# Designing a minibinder against bacterioferritin

The target is bacterial bacterioferritin: MGQLQPPKEPYNLDVIKQQARQSIEQGAVTQDYPLNVEEACRHLNTALATEIMCVLRYKHHQIIAKGIDAPQVVAEFAEHAADEERHMMMLAERINLLGGNPDFNPGTVIERTATEFGSGDNIYQLIEDDLVAERIAIMVYRELIEWFGAKDPTTRRMLEEILKDEEDHADDLSDLLKKNKKNIEKL

The starting binder is: QFPFDRDAAFEVFAQALEEFKRSARNGNDAAQPKFFRTFIRALDRLAENGDPDLADELLRRFFDALS

Computed backbone of the complex, before any changes:
């Protein structure tokens, strides 16, 4: 038996100490941040625009569904809108921490407008339109989670939390569709 | 005496829009979250009334203001 070597350290502390003083004005974004920060913030700003649209869509549907006497559906839309507003702030806070500027102007990303808000004239169509939007969000967040990957685990964890909420929303909307399809069929 | 006040909802939106426009001209992005939150409060007031025509109009004005 030769001599055993101690385990290799997972980091070089002298290098870390030297890097810690570089670019100190960037705060929590250390010199070794492995992604392009501008690109990361652009992707998060696209997600922010998507969340803004989701808040507006749910609020609109909450308003017009109320006029057709559907209190349970209105309550679900209001709950989902509150979650989307929280997601907006999570994204905005992360963009700000990375040194970007949160962009609450959805116009450059969202070119389709009020036509999607005025398409449904019954509660079943409102629920279906929201479920389609949630399914799109689910797919987009999965792509973003992969893009940030292991290189920014804090952003990935945030996106995973949002994805879980969107999946819960889709499940809730699917249940509402089944309930409201039966009501329409009795007519 | 608390009927829904349509004019009050549009006045809140109009004030928020002017603050947003002023901030945009001055390059101050910090006002954008306040504008959006004020707009959401206006929508909440419309939700209490259940007036879909007003909701469509307010949303149209919001998207026009941001385009």
């Amino acid at each position: 038996m030769g001599q055993l070597q101690p385990p290799k350290e997972p980091y070089n502390l002298d290098v870390i100490k030297q890097q810690a003083r570089q670019s100190i004005e960037q705060g929590a974004v250390t010199q070794d941040y492995p992604l392009n920060v501008e690109e990361a913030c652009r992707h998060l700003n696209t997600a922010l625009a998507t969340e803004i649209m989701c808040v507006l869509r749910y609020k609109h549907h909450q308003i017009i569904a109320k006029g057709i006497d559907a209190p349970q559906v209105v309550a679900e839309f209001a709950e989902h809108a509150a979650d989307e507003e929280r997601h907006m702030m999570m994204l905005a806070e992360r963009i700000n921490l990375l040194g970007g500027n949160p962009d609450f102007n959805p116009g450059t990303v969202i070119e389709r407008t009020a036509t999607e808000f005025g398409s449904g004239d019954n509660i079943y169509q409102l629920i279906e339109d929201d479920l389609v939007a949630e399914r799109i969000a689910i797919m987009v967040y999965r792509e973003l989670i992969e893009w940030f990957g292991a290189k920014d685990p804090t952003t990935r964890r945030m996106l995973e939390e949002i994805l879980k909420d969107e999946e819960d929303h889709a499940d809730d909307l699917s249940d509402l569709l089944k309930k409201n399809k039966k009501n329409i069929e009795k007519l | 005496q608390f009927p829904f006040d349509r004019d009050a909802a549009f006045e809140v939106f109009a004030q928020a829009l002017e603050e947003f426009k002023r901030s945009a001209r001055n390059g101050n992005d910090a006002a954008q979250p306040k504008f959006f939150r004020t707009f959401i409060r206006a929508l909440d007031r419309l939700a209490e009334n259940g007036d879909p025509d007003l909701a469509d109009e307010l949303l149209r004005r919001f998207f026009d203001a941001l385009s």

All structures and binding outcomes here are computed predictions, and none comes from an assay.

## The binder's second and third helices

Trial 1 makes the changes D44I and F62L. Binder D44 forms a salt bridge with target K59, and binder F62 rests on target L56. Carrying both, the complex is predicted to be less stable than the starting design, which remains the current lead. No reliable pose emerges. Isoleucine cannot pair with lysine, and leucine covers less surface than phenylalanine, so either change could be responsible.

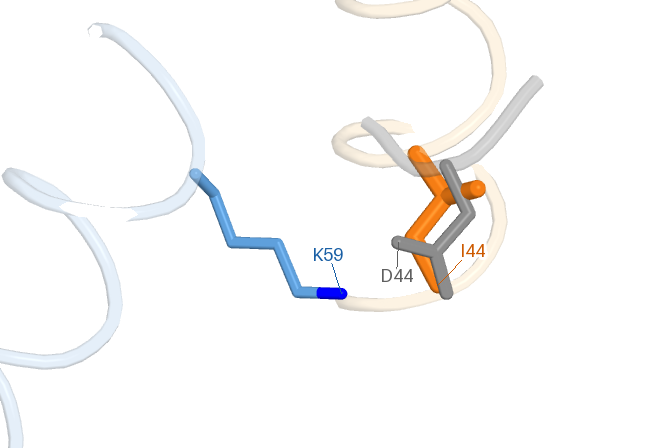
D44I near target K59, overlaid on the earlier pose, with the old side chain gray, the new one orange and the target blue. Here and below, any dashes link polar atoms that lie close in one sampled model; the description keeps to bonds found in a majority of the models.

Trial 2 combines Q32R, F36V, L46W and F63M. Q32 hydrogen-bonds to the backbone of target F104, F36 lies against target I52, V55, L56 and M88, and F63 meets target M53, L56 and F117. L46 has no consistent partner. The variant is predicted to be affinity-lowering, and its placement is uncertain. Removing two aromatic rings may leave the hydrophobic patch poorly covered.

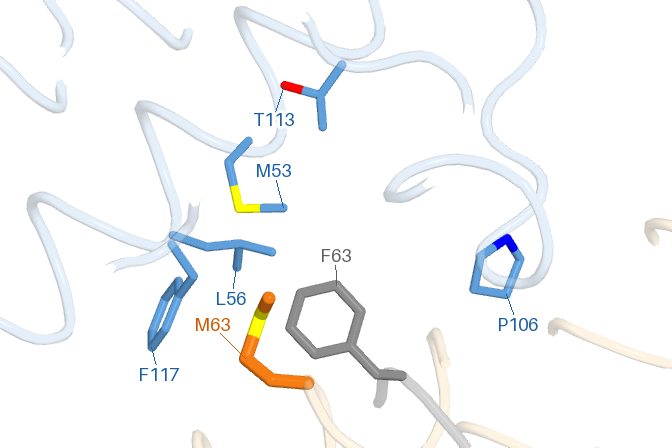
F63M with target M53, L56 and F117.

Trial 3 introduces D29S, P33A, P52V and L59F. D29 grazes target N101, P33 rests on target F104, P52 has no steady contact, and L59 touches target L56 and H60. The model suggests that these changes greatly enhance recognition, and all are carried forward in the current lead.

S29 hydrogen-bonds to the backbone of target P102, and binder G27 gains a backbone bond to target N101. A33 keeps its predecessor's contact, V52 reaches target I63, and F59 extends to target F117. Replacing prolines may also steady the helices, although no single change can be credited.

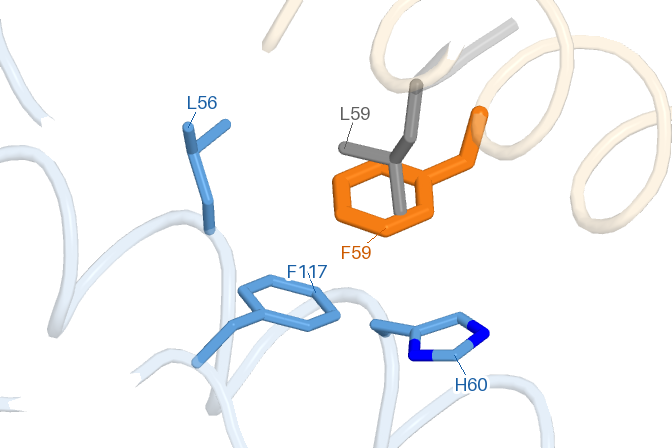
L59F with target L56, H60 and F117.

Trial 4 pairs F39L with E48H, at residues that only brush target L56 and K66, respectively. The modelled complex appears about as stable as the current lead, which is retained. L39 has no steady contact, while H48 makes a backbone hydrogen bond to target K66. Such marginal positions may contribute little in this pose.

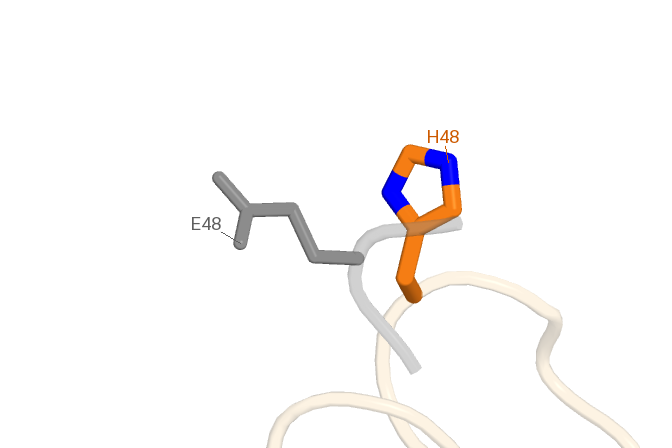
E48H, with no target residue close enough to draw.

Trial 5 tests S29A, A47S, V52Y and F59I. S29 bonds to the target P102 backbone, A47 skims target I63 and K66, V52 touches target I63, and F59 spans target L56, H60 and F117. The variant is predicted to be affinity-lowering. S47 and Y52 add contacts around target K66, but A29 has no hydroxyl to bond with and I59 no longer reaches target L56. These losses plausibly outweigh the gains.

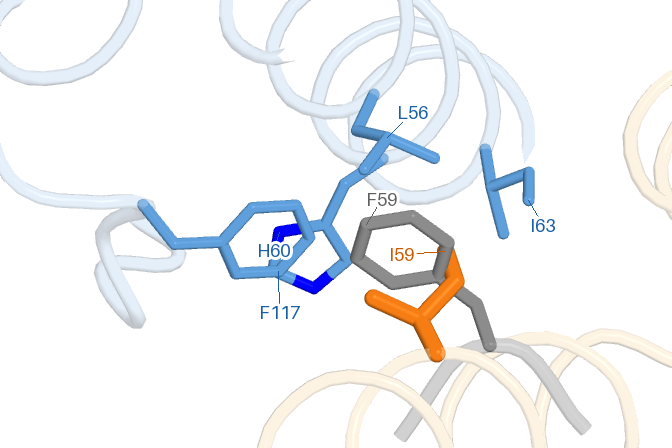
F59I with target L56, H60, I63 and F117.

## The target loop and the surface around H60

Trial 6 makes Q32M and A55Y. Q32 hydrogen-bonds to the target backbone at F104 and N105, and A55 sits against target I63. The model suggests that the pair hinders recognition. M32 still touches the loop but cannot replace the amide's hydrogen bonding, and binder G27 loses its bond to target N101. Y55 finds no new partner despite its bulk. Weaker anchoring to the loop is a likely explanation.

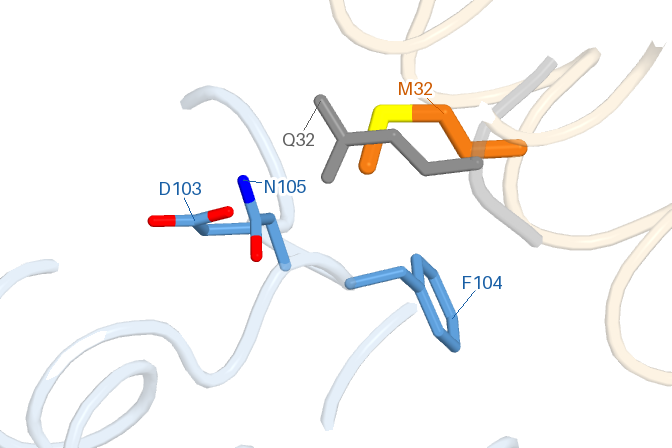
Q32M with target D103, F104 and N105.

Trial 7 makes A24L and D56E. A24, in the binder's first helix, contacts target N105, while D56 lies just within reach of target H60 and I63. Carrying both changes, the complex is predicted to be far more stable, and this variant becomes the current lead.

E56 now lies against target H60 and hydrogen-bonds to it, probably because the extra methylene gives its carboxylate more reach. L24 offers target N105 a larger surface, and binder L43 gains contact with target I63. The share due to each change is unresolved.

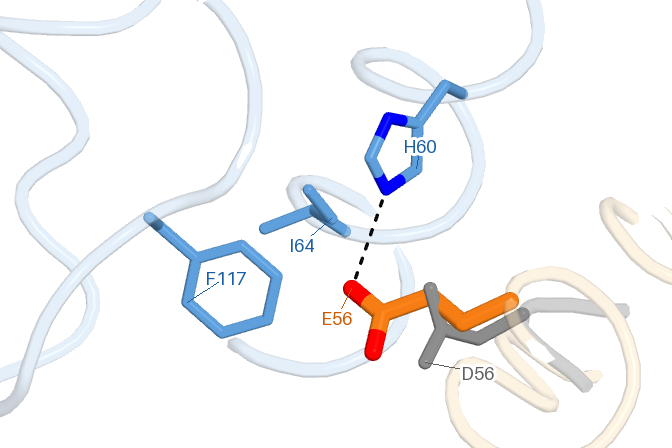
D56E with target H60, I64 and F117, with the old binder overlaid on the new pose.

Trial 8 combines A47I, V52L, F59Y and F63I. In the current lead, A47 touches target Q62, V52 meets target I63 and I64, F59 covers target L56 and H60, and F63 rests on target M53. The variant is predicted to be roughly affinity-preserving and is not adopted. Y59 keeps the ring's contacts and bonds to the target L56 backbone, I47 and L52 both touch target I63, and I63 of the binder turns to target I110. Hydrophobic contact seems to be redistributed without net benefit.

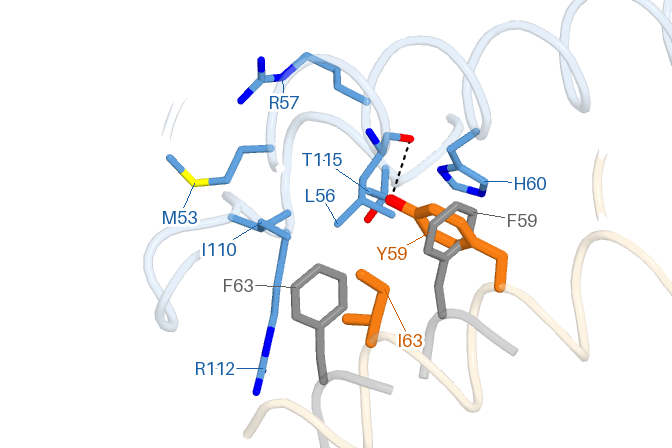
F59Y and F63I with target M53, L56, H60 and I110.

Trial 9 introduces A33D, A47N, A55F and L66A, at residues that touch target F104, Q62, I63 and P106, respectively. The model suggests that the set strongly hinders recognition. D33 puts a charge against an aromatic ring, A66 gives up target P106, and N47 shifts to target I63. F55 spreads over target K59, H60 and I63, while binder L43 loses target K59 and I63. The added ring may be displacing a useful neighbor.

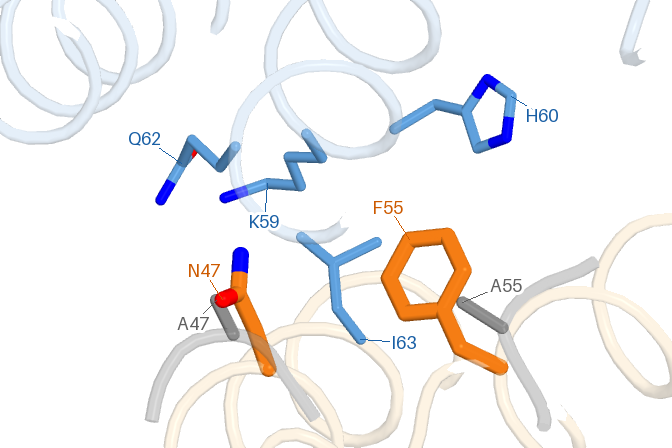
A55F and A47N with target K59, H60, Q62 and I63.

## The hydrophobic patch around target M53 and L56

Trial 10 tests L24N, G27H, D44Y and F63L. L24 contacts target N105, the G27 backbone bonds to target N101, D44 pairs with target K59, and F63 touches target M53. The complex is predicted to be far less stable than the current lead, with no dependable pose. Losing the salt bridge or restricting the glycine-containing turn could contribute, but the causes cannot be separated.

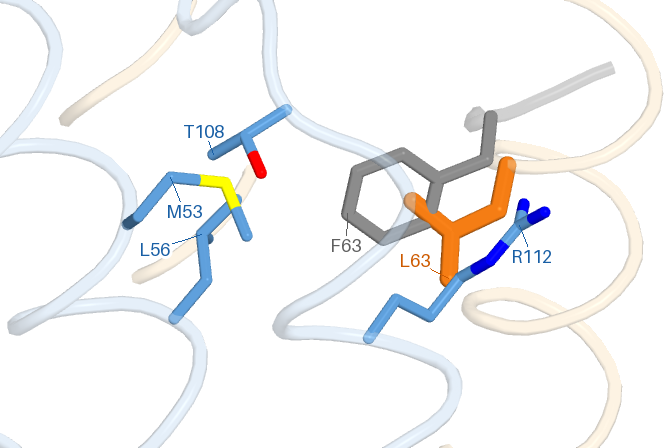
F63L with target M53, L56, T108 and R112, overlaid on the earlier pose.

Trial 11 pairs D5S with F63L. D5 makes no lasting target contact, whereas F63 rests on target M53. The variant is predicted to be strongly affinity-lowering. S5 stays off the interface, binder L63 only grazes target I110, and binder E56 packs less well on target H60. F63L is the likelier cause, although D5S could affect the fold. Losing the ring is not a full explanation, since isoleucine was tolerated here alongside other changes in trial 8.

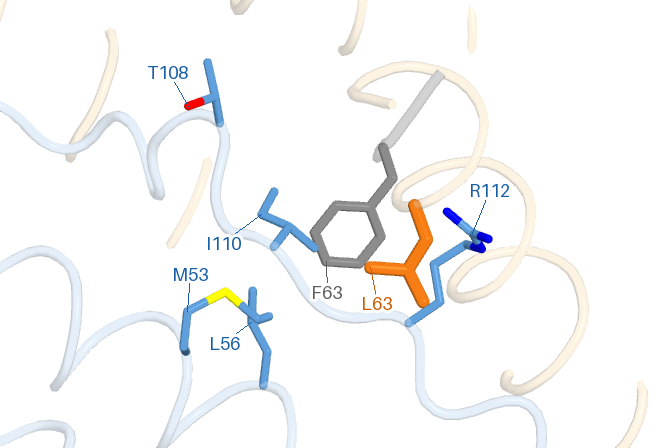
F63L with target M53, L56 and I110.

Trial 12 makes A47I and F59Y, where A47 touches target Q62 and F59 covers target L56 and H60. The model suggests that recognition is essentially unaffected, and the current lead stays. I47 adds target I63 and K66, and Y59 again bonds to the target L56 backbone. Meanwhile, binder F36 trades target F104 for V55, L56 and M88, and binder F39 and I40 lose contacts. Gains and losses may cancel.

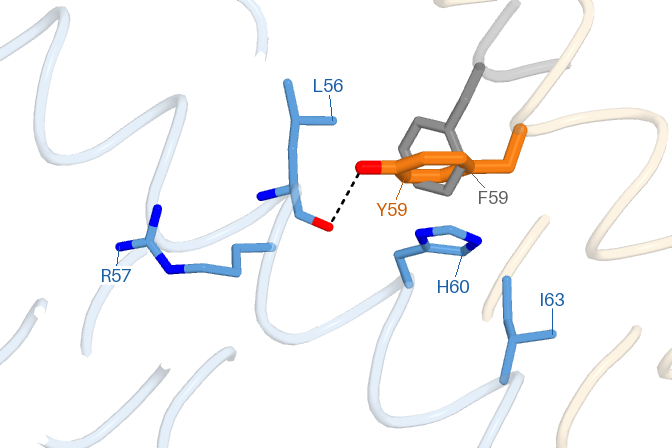
F59Y with target L56, R57, H60 and I63.

Trial 13 combines S29D, F36M, F39Y and V52L. S29 hydrogen-bonds to target N101 and P102, F36 bridges target I52 and F104, F39 touches target L56, and V52 meets target I63 and I64. The modelled complex appears far less stable than the current lead and has no well-defined pose. V52L was tolerated in trial 8, so suspicion falls more on the charge at binder position 29 or the altered aromatic residues.

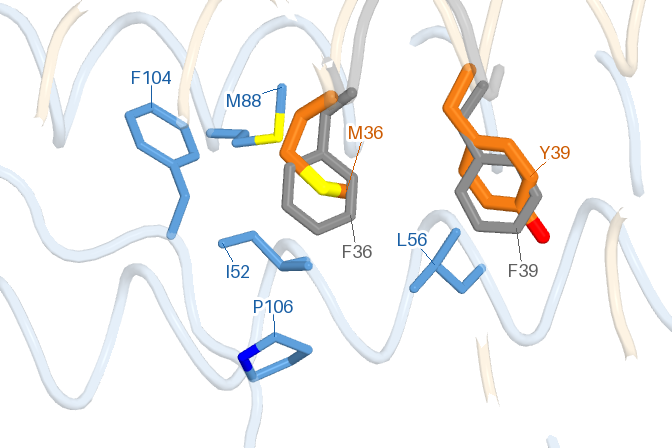
F36M and F39Y with target I52, L56, M88 and F104.

## Polar contacts and their nonpolar neighbors

Trial 14 introduces L24Q, Q32M, A33S and E48R. L24 touches target N105, Q32 bonds to the target F104 backbone, A33 rests on that same residue, and E48 brushes target K66. The variant is predicted to be strongly affinity-lowering. The pose shifts, and although Q24 bonds to target N105, M32 scarcely reaches the loop and R48 has no steady partner. As in trial 6, binder G27 loses its bond, which suggests that Q32 helps hold the binder against the loop.

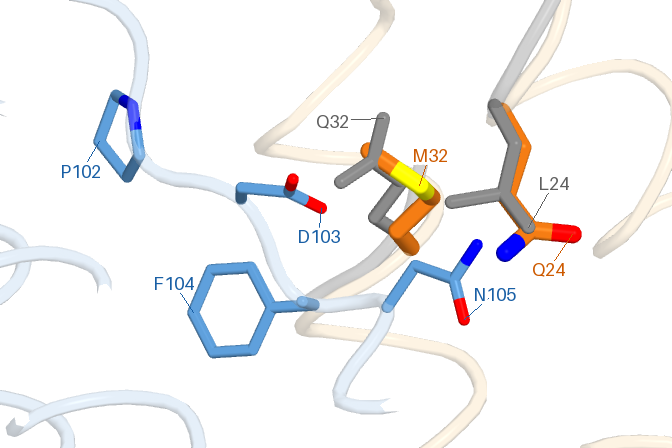
Q32M and L24Q with target P102, D103, F104 and N105.

Trial 15 makes L43R and E48R. L43 lies against target K59 and I63, and E48 is at the edge of target K66. The model suggests that the pair severely hinders recognition, and it cannot place the binder with confidence. Both changes bring positive charge toward target lysines, so repulsion is a plausible cause.

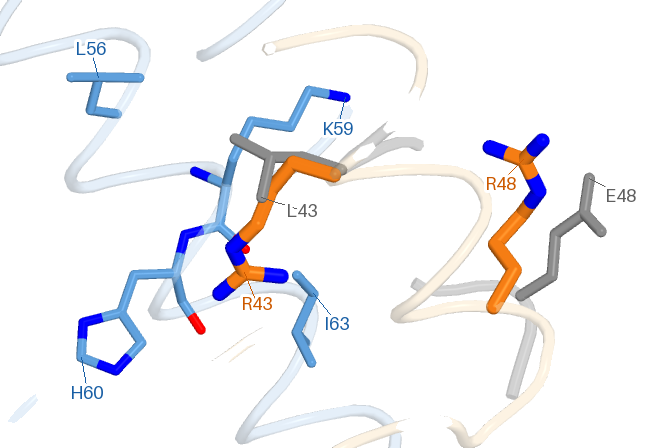
L43R and E48R with target L56, K59, H60 and I63, overlaid on the earlier pose.

Trial 16 tests G50L, V52L, F62V and F63Q. G50, in a binder loop, skims target I63, K66 and G67, and V52 touches target I63 and I64. F62 meets target L56 and P106, and F63 meets target M53. The complex is predicted to be far less stable than the current lead. Neither V62 nor Q63 of the binder holds a steady contact, and L50 and L52 merely graze the target. A smaller side chain and a polar one probably leave the hydrophobic patch underfilled.

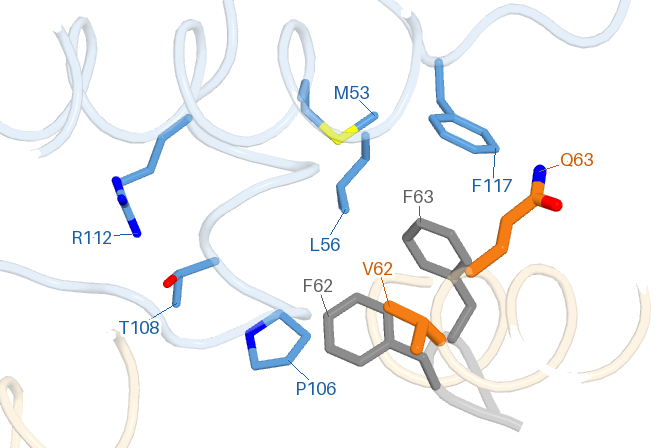
F63Q and F62V with target M53, L56, P106 and F117.

Trial 17 pairs S29T with I40H. S29 bonds to target N101 and P102, and I40 lies on target V55 and E85. The variant is predicted to be strongly affinity-lowering. H40 gains a hydrogen bond to target E85, but T29 loses the serine's bonds and binder G27 loses its own. Threonine's extra methyl may keep the hydroxyl from fitting against the loop, though I40H may also carry a cost.

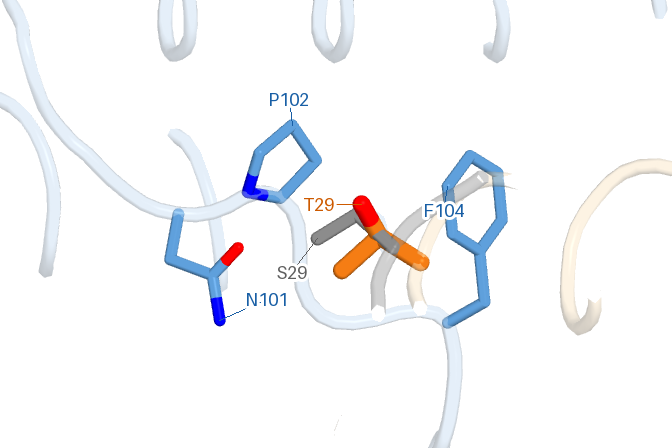
S29T with target N101, P102 and F104.

Trial 18 combines L24F, L43H, V52T and F59Q. L24 touches target N105, L43 meets target K59 and I63, V52 meets target I63 and I64, and F59 covers target L56 and H60. The model suggests that the set greatly hinders recognition, and no trustworthy pose results. Making three nonpolar positions polar probably weakens packing along the target helix, while the effect of F24 is unknown.

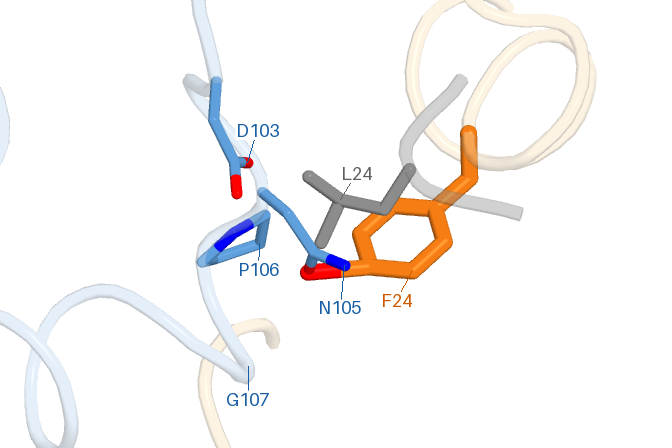
L24F with target D103, N105, P106 and G107.

## What the target asks of a binder

The best design comes from trial 7 and carries A24L, D29S, P33A, P52V, D56E and L59F. It is predicted to bind far better than the starting design, with a confidently modelled interface.

Its sequence is: QFPFDRDAAFEVFAQALEEFKRSLRNGNSAAQAKFFRTFIRALDRLAENGDVDLAEELFRRFFDALS

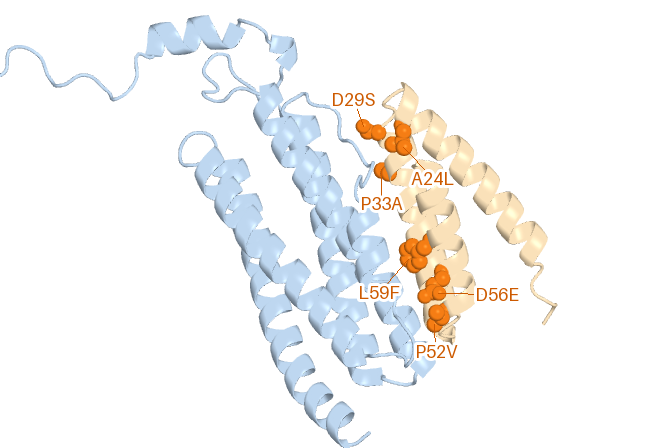
The final complex, with the target pale blue, the binder pale orange and the changed side chains as orange spheres.

Along the target loop from N101 to P106, the predictions favor a close fit held by hydrogen bonds from binder S29, Q32 and the G27 backbone. Nonpolar binder residues L24, A33 and L66 pack beside them.

Over the hydrophobic patch of target I52, M53 and L56, they favor aromatic rings at binder positions 36, 59, 62 and 63. Tyrosine at 59 and isoleucine at 63 are tolerated in the combinations tried. Binder L43, V52 and the small A55 cover target I63. Among the polar contacts, binder E56 reaches target H60, D44 pairs with target K59, and R41 pairs with target E85.

The predictions disfavor disturbing the loop hydrogen bonds, bringing positive charge toward target K59 and K66, adding bulk at binder position 55, and putting polar groups on the nonpolar contacts. Because the changes come in groups, these preferences are inferences, and an added contact does not by itself improve predicted binding.